# A two-helix minibinder on Nhp2: substitutions across the interface

The target is Nhp2 from Enterocytozoonidae, shown here as a sequence that may be one domain of the protein.

Target sequence: MIKIAENIANETTSKRILKEVLKKGEGLISGIKPVVKNIISYGDIKEEKFYKNEKDEELSKPIVVFDGNTEPMDLITHIPILCQRNEIKYFFVNDKKWIANKTCVFLKNIEVEKYNKIIKDL

Starting minibinder sequence: SEERELEERMERRFEEFLREFEEGVRRGRDMDRLLEDSRRRFYYYRNGDAEGFLEFDREKRAQ

Backbone model:
């Protein structure tokens, strides 16, 4: 049996996530299709940098966040798998209010200090 | 074990399938179709259901 790690955000992490979501405003990358495209694009950029022997430390690390109440759940099962494959951290929130009532979001260009605070609970 | 062998087979087949899925996204194929056609395989894989995955995958290949 192969298991996908379930990363459920506690309330503190959810509030930090919401702050980043609100910063994006109309530029928020949301929805299954845009999130899948961005995950694959990020992975391609990382692979290109590796092929060119460039460090990826200059590449802002993204976070993907899902509504844990999505039904049917098989609509979003692609996303944790793609995140793991592309070394992207992800969370499930217990209420879509934490991600502006979206099914899922792709948060990029997070300041390093904010990113580290969000992922430290993993 | 028999269960371990099934899981290894699922992993191999899923990796092949996943590369095809990702290439479809890169080539800009219809995302609604890509997501719908892949749905069952991702679901079985995520849940570690090797028997369900392999049976479904076999049936689709036989078509």
């Amino acid at each position: 049996m192969i298991k996908i790690a379930e990363n459920i955000a506690n309330e503190t992490t959810s509030k930090r996530i919401l702050k980043e979501v609100l910063k994006k405003g109309e530029g928020l990358i949301s929805g299954i299709k845009p999130v899948v495209k961005n995950i694959i694009s990020y992975g391609d950029i990382k692979e290109e940098k590796f092929y060119k022997n460039e460090k990826d430390e200059e590449l802002s690390k993204p976070i993907v966040v899902f509504d844990g109440n999505t039904e049917p759940m098989d609509l979003i099962t692609h996303i944790p798998i793609l995140c793991q494959r592309n070394e992207i951290k992800y969370f499930f929130v217990n209420d879509k209010k934490w991600i502006a009532n979206k099914t899922c979001v792709f948060l990029k260009n997070i300041e390093v200090e904010k990113y580290n605070k969000i992922i430290k609970d993993l | 074990s028999e269960e371990r062998e099934l899981e290894e087979r699922m992993e191999r087949r899923f990796e092949e399938f996943l590369r095809e899925f990702e290439e479809g996204v890169r080539r800009g194929r219809d995302m609604d179709r890509l997501l719908e056609d892949s749905r069952r395989r991702f679901y079985y894989y995520r849940n570690g259901d090797a028997e369900g995955f392999l049976e479904f995958d076999r049936e689709k290949r036989a078509q």

Every structure and every binding effect reported here was computed; none of these proteins was made or measured.

## Helix 2 near I2, K33 and D74

The substitution Y to T at position 45, on the binder's helix 2, was predicted to bind far worse than the starting design, which remained the baseline. Y45 had rested against the target's I2 and I81. T45 made no steady contact with the target, and the neighboring binder residue R46 lost its contact with T77. The likely reason is size: threonine is too small to replace the tyrosine ring against two isoleucines.

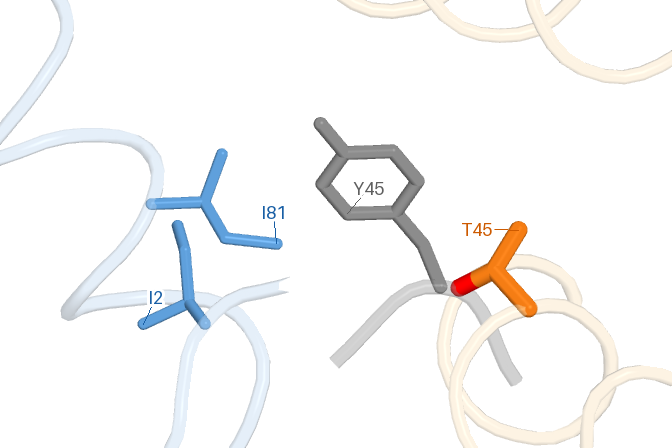
Close-up of Y to T at position 45, with the old side chain in gray, the new one in orange and the target's I2 and I81 in blue. Only one of the repeated predictions is pictured each time, with dashes for its possible hydrogen bonds; the text counts only contacts that most of the models share.

The next variant carried M to K at position 31, also on helix 2. It was far inferior by the score, and the baseline was kept. M31 had sat against K33, V36 and K37 of the target. With K31, the model could not place the complex with confidence, so no new contacts can be read. A plausible cause is charge, since the new lysine would join two target lysines.

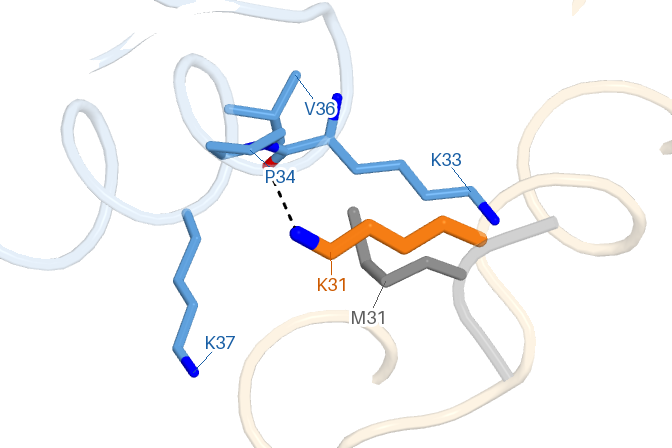
Close-up of M to K at position 31, with the target's K33, P34, V36 and K37.

R to F at position 39 was predicted to be strongly damaging, and M31, Y45 and R39 all stayed in the baseline. R39 had formed a salt bridge with the target's D74. F39 still lay against D74 and also reached L75, but it carried no charge to pair with the aspartate, which probably outweighed the added contact. Elsewhere, the binder's R19 came close to the target's R85, a pairing of like charges.

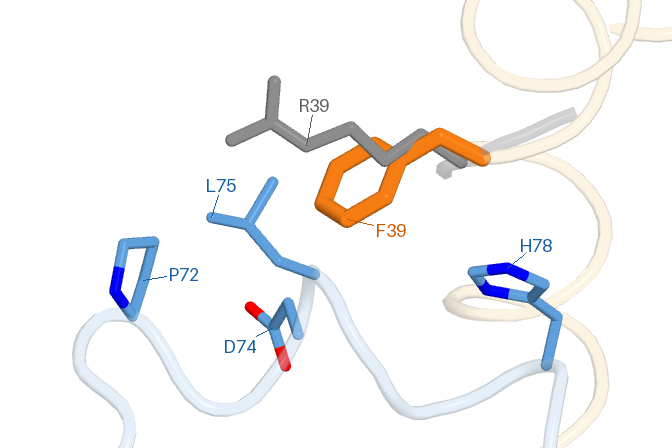
Close-up of R to F at position 39, with the target's P72, D74, L75 and H78.

## Helix 1 beside R85

E to D at position 15, on the binder's helix 1, was predicted to destabilize the complex, so E15 was retained. Both side chains are acidic, and both formed a salt bridge with the target's R85. Aspartate is the shorter of the two, but the listed contacts do not show why that should matter here.

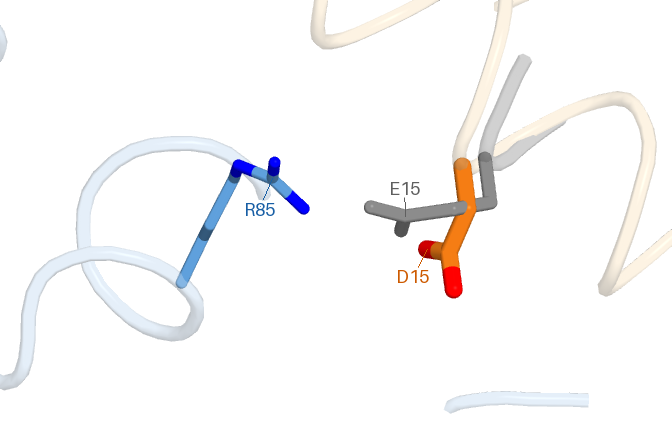
Close-up of E to D at position 15, with the target's R85.

The variant with E to H at position 22 was also predicted to bind worse, and the baseline was unchanged. E22 had touched the target's I40 and R85 and formed a salt bridge with R85. H22 kept only the I40 contact. Around it, V25 gained V36 and Y45 gained a hydrogen bond to R85, while R26, M31 and L35 lost packing against D44, V36 and H78 respectively. Losing the acid that faced R85 is the simplest explanation.

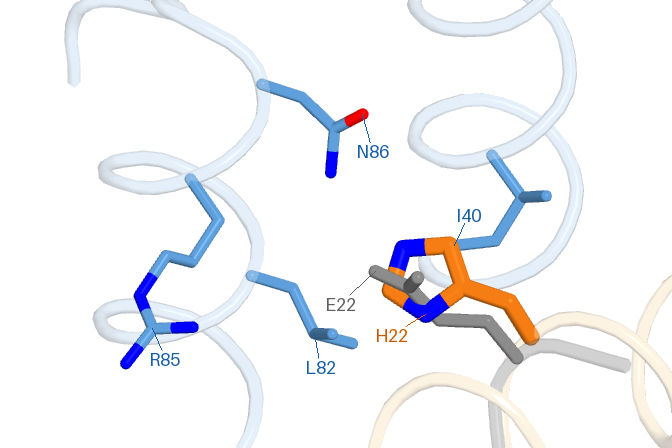
Close-up of E to H at position 22, with the target's I40, L82, R85 and N86.

## The patch from I32 to D44

L to Y at position 35, on helix 2, was inferior by the score and was not carried forward. L35 had packed against the target's I32 and H78, and its backbone had formed a hydrogen bond to H78. Y35 only grazed H78. The larger, more polar side chain seems to have suited this site poorly. The binder's R26 and M31 also lost packing against D44 and V36, V25 gained V36, and R19 again came near R85.

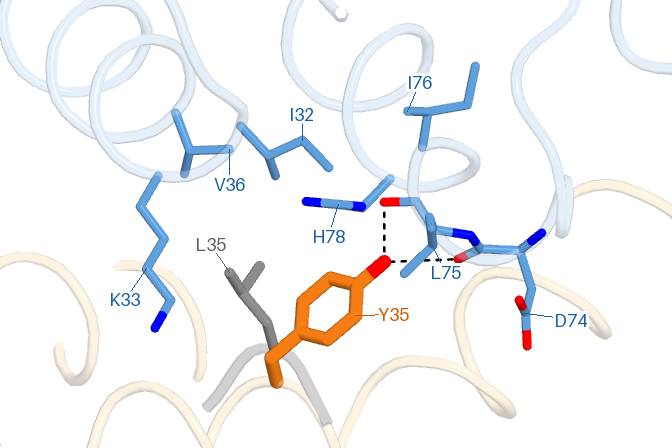
Close-up of L to Y at position 35, with the target's I32, K33, V36, D74, L75, I76 and H78.

For R to N at position 26, on helix 1, the prediction was a large loss of binding, and R26 remained in the baseline. The arginine had packed on the target's D44 and formed a salt bridge with it. N26 kept a hydrogen bond to D44, but a neutral side chain cannot supply the charge pairing, which probably contributed to the loss.

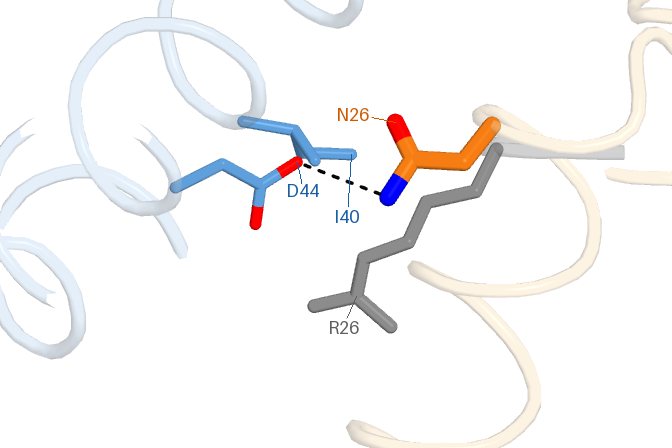
Close-up of R to N at position 26, with the target's I40 and D44.

Position 31 was then changed from M to R, and the variant was predicted to bind far worse; M31 stayed. R31 retained contact with the target's K33, lost V36, and sat near K37 with the same charge. Nearby, F21 lost V36, R26 lost its packing on D44, and V25 exchanged K37 for V36. As with lysine at this position, added positive charge beside target lysines is the likely problem.

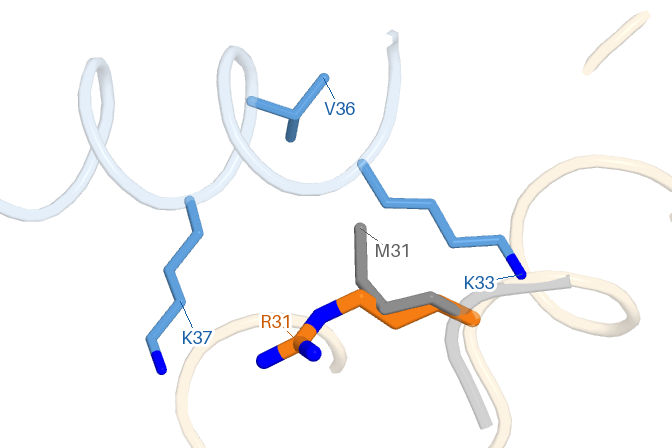
Close-up of M to R at position 31, with the target's K33, V36 and K37.

V to D at position 25, on helix 1, was predicted to be severely damaging, leaving the baseline as it was. V25 had packed against the target's K37 and I40. The model gave no reliable placement for the D25 variant. Aspartate could in principle attract K37, but it is a poor match for I40, and that loss of hydrophobic character may have dominated.

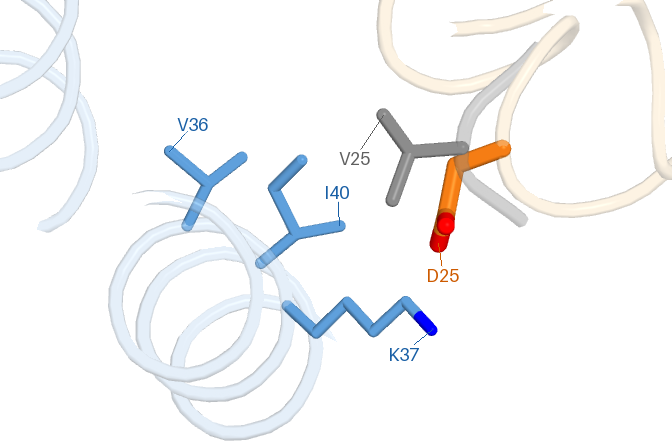
Close-up of V to D at position 25, with the variant laid onto the earlier design's pose and the target's V36, K37 and I40 shown.

## Helix 1 near R85 and I81

R to D at position 19 was predicted to stabilize the complex, and the variant became the new baseline. R19 had made only marginal contact with the target's R85, whereas D19 formed a salt bridge with it. Replacing a like charge with an opposite one is a natural explanation. Other contacts shifted too: S38 gained packing on H78 and F42 gained I4, while L35 lost H78 and R46 lost T77.

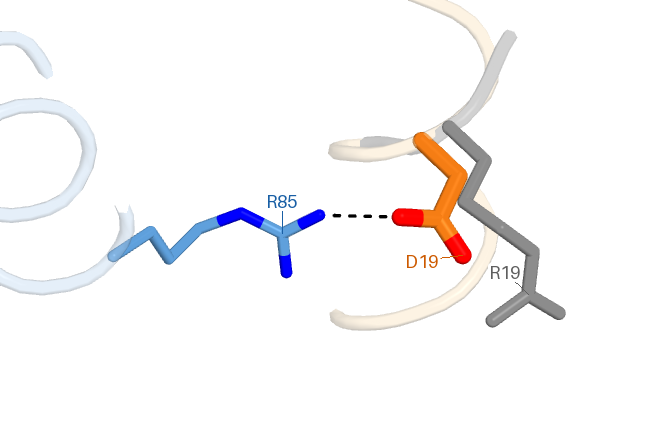
Close-up of R to D at position 19, with the target's R85.

Measured against this D19 baseline, F to L at position 14 was predicted to be tolerated, with essentially no change, and F14 was kept. The phenylalanine had packed on the target's I2 and I81; L14 held I2 but not I81. S38 lost its hydrogen bond to H78, and F42 lost I4 and T77. Both side chains are hydrophobic, which may be why the swap cost so little, although the lost contacts alone would have suggested a penalty.

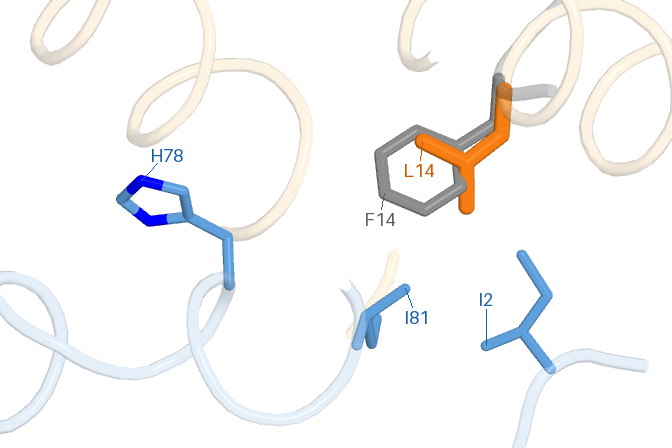
Close-up of F to L at position 14, with the target's I2, H78 and I81.

## Charged and aromatic contacts across both helices

R to K at position 26 was predicted to be highly damaging, so the baseline kept its arginine. Yet K26 reproduced the listed contacts, packing on the target's I40 and D44 and forming a salt bridge with D44. The contacts therefore do not explain the result. Together with the asparagine variant, it suggests that neither a hydrogen bond nor a positive charge alone is enough here.

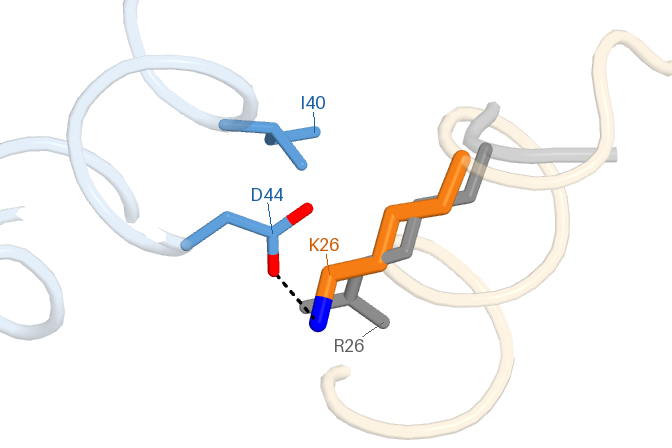
Close-up of R to K at position 26, with the target's I40 and D44.

With R to N at position 46, near the end of helix 2, binding was predicted to be far worse, and R46 was retained. In the baseline, the arginine had only brushed the target's M73 and D74. N46 brushed I4, T77 and I81 instead, while L18 gained I81 and L35 gained H78. Nothing in these contacts accounts for so large a drop.

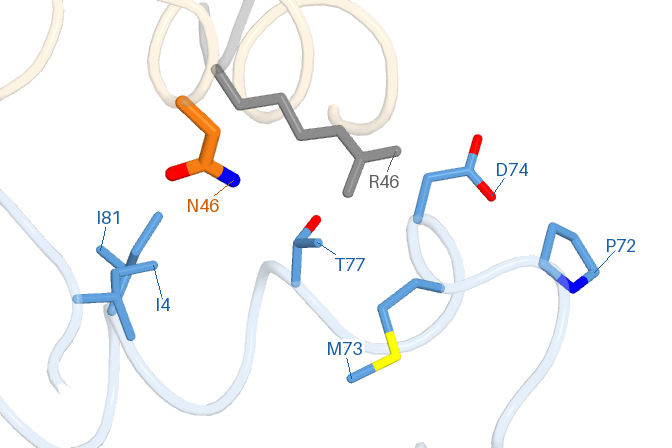
Close-up of R to N at position 46, with the target's I4, P72, M73, D74, T77 and I81.

E to L at position 22 was far inferior by the score, and E22 stayed in place. In the baseline, the glutamate had packed on the target's I40 and L82, formed a salt bridge with R85 and made a hydrogen bond to N86. The leucine variant had no dependable modelled pose. Leucine could suit I40 and L82, but it offers nothing to pair with R85, a shortfall consistent with the earlier histidine result.

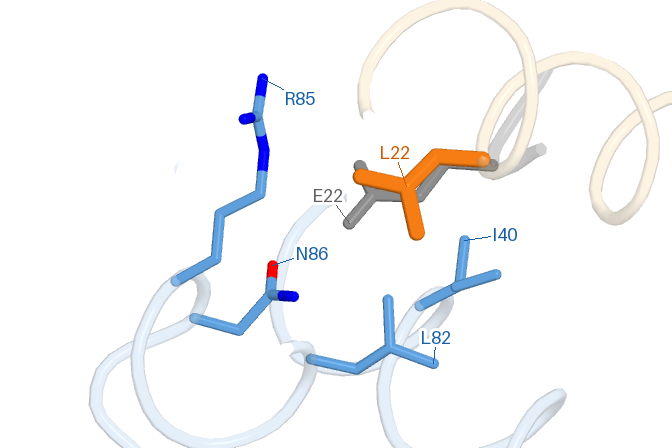
Close-up of E to L at position 22, with the target's I40, L82, R85 and N86.

The substitution F to L at position 42, on helix 2, was predicted to destabilize the complex, and the baseline held. F42 had spanned the target's I4, T77, H78 and I81. L42 kept T77 and H78 but lost I4 and I81. The smaller side chain probably covered too little of this surface.

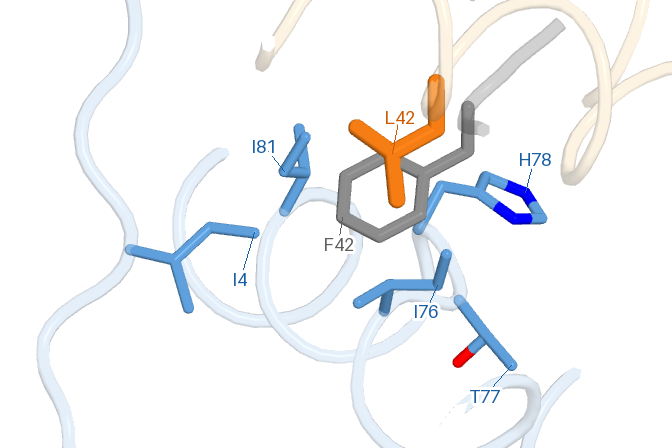
Close-up of F to L at position 42, with the target's I4, I76, T77, H78 and I81.

## Helix 2 opposite H78

S to F at position 38 was predicted to be advantageous, and it was added to D19 in a new baseline. S38 had packed on the target's H78 and formed a hydrogen bond to it. F38 gave up that bond but packed on H78, I81 and L82. L18 also gained I81, and R39 gained H78. The broader hydrophobic contact appears to have been worth more than the single polar one.

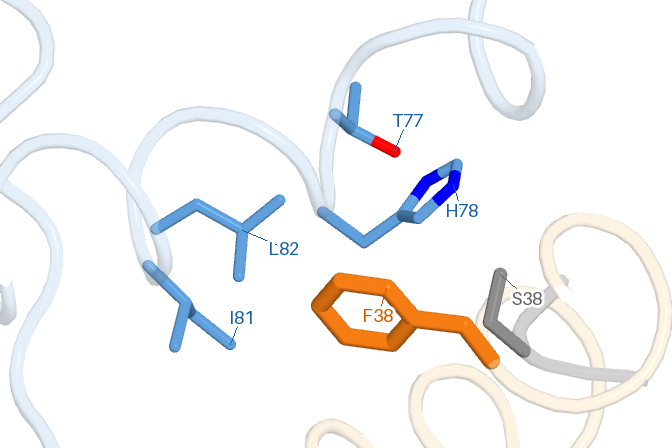
Close-up of S to F at position 38, with the target's T77, H78, I81 and L82.

From this baseline, F to K at position 38 was predicted to bind far worse, and F38 was kept. The model did not settle on a credible pose for K38, so its contacts cannot be judged. A charged side chain is a poor replacement for an aromatic ring facing I81 and L82, which fits the result.

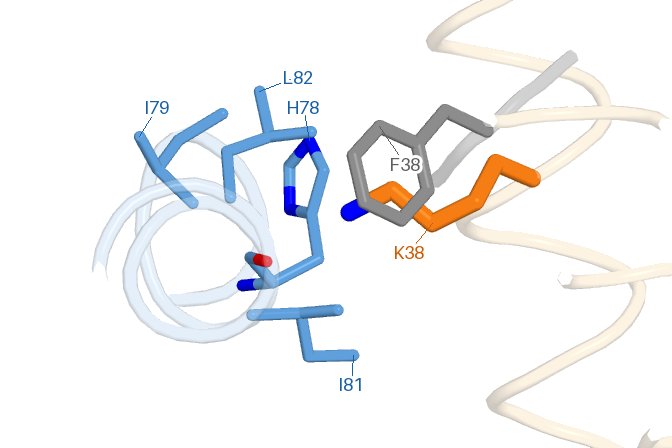
Close-up of F to K at position 38, with the variant laid onto the earlier design's pose and the target's H78, I79, I81 and L82 shown.

F to A at position 38 was also inferior by the score, and the baseline again stood. A38 still touched the target's H78 but no longer reached I81 or L82. L18 lost I81 and R39 lost H78, reversing the gains seen with phenylalanine. Alanine is hydrophobic but small, so size seems to matter here as well as polarity.

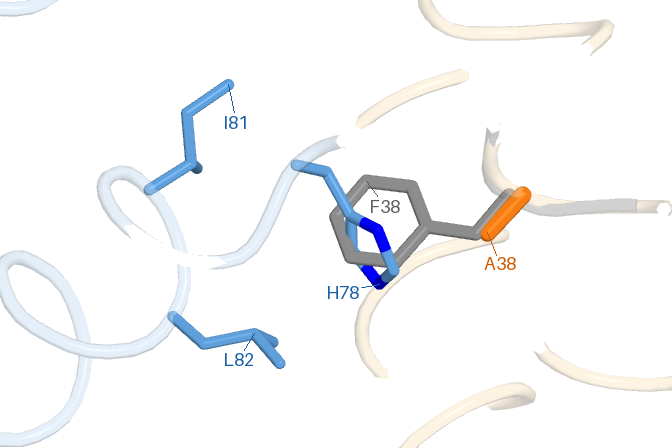
Close-up of F to A at position 38, with the target's H78, I81 and L82.

## The final design

The best design overall was the starting sequence with R to D at position 19 and S to F at position 38. It was predicted to bind far better than the start, with a confidently modelled interface.

Final minibinder sequence: SEERELEERMERRFEEFLDEFEEGVRRGRDMDRLLEDFRRRFYYYRNGDAEGFLEFDREKRAQ

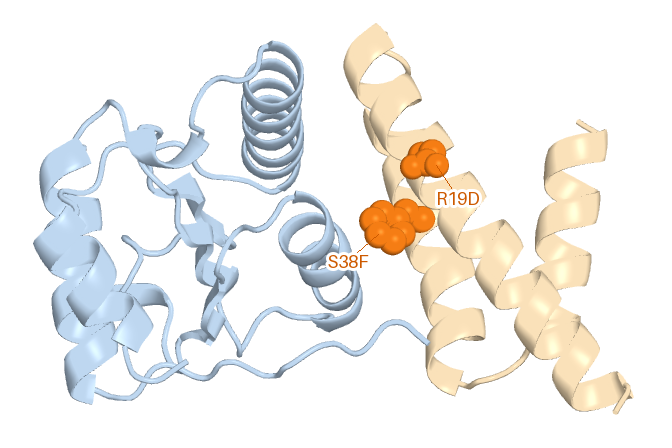
The whole final complex, with the target in pale blue, the binder in pale orange and the side chains that differ from the start as orange spheres.

## What Nhp2 wants from a binder

The predictions favor acidic side chains around the target's R85. In the final model, E15, D19 and E22 all formed salt bridges with it. Aspartate was preferred to arginine at position 19, glutamate to aspartate at 15, and glutamate to histidine or leucine at 22. Acids are therefore not freely interchangeable from site to site.

Positive charge belongs opposite the target's acids. R39 paired with D74, and phenylalanine was a poor substitute. R26 paired with D44, and neither asparagine nor lysine sufficed, though the lysine result remains unexplained. Arginine was also strongly preferred to asparagine at position 46, for reasons the contacts do not reveal.

Near K33, V36, K37 and I40, the predictions favor uncharged, hydrophobic side chains: M31 over lysine or arginine, and V25 over aspartate. L35, against I32, was preferred to tyrosine.

Around I2, I4, H78, I81 and L82, broad aromatic side chains did best at three positions. F38 was favored over serine, alanine and lysine, F42 over leucine, and Y45 over threonine. Position 14 was more forgiving, accepting phenylalanine or leucine.

What to avoid, then, is positive charge beside K33 and K37 or facing R85, small or charged side chains at position 38, and loss of the charged partners of R85, D74 and D44. These remain computed preferences, and most positions were tested with only one or two alternatives.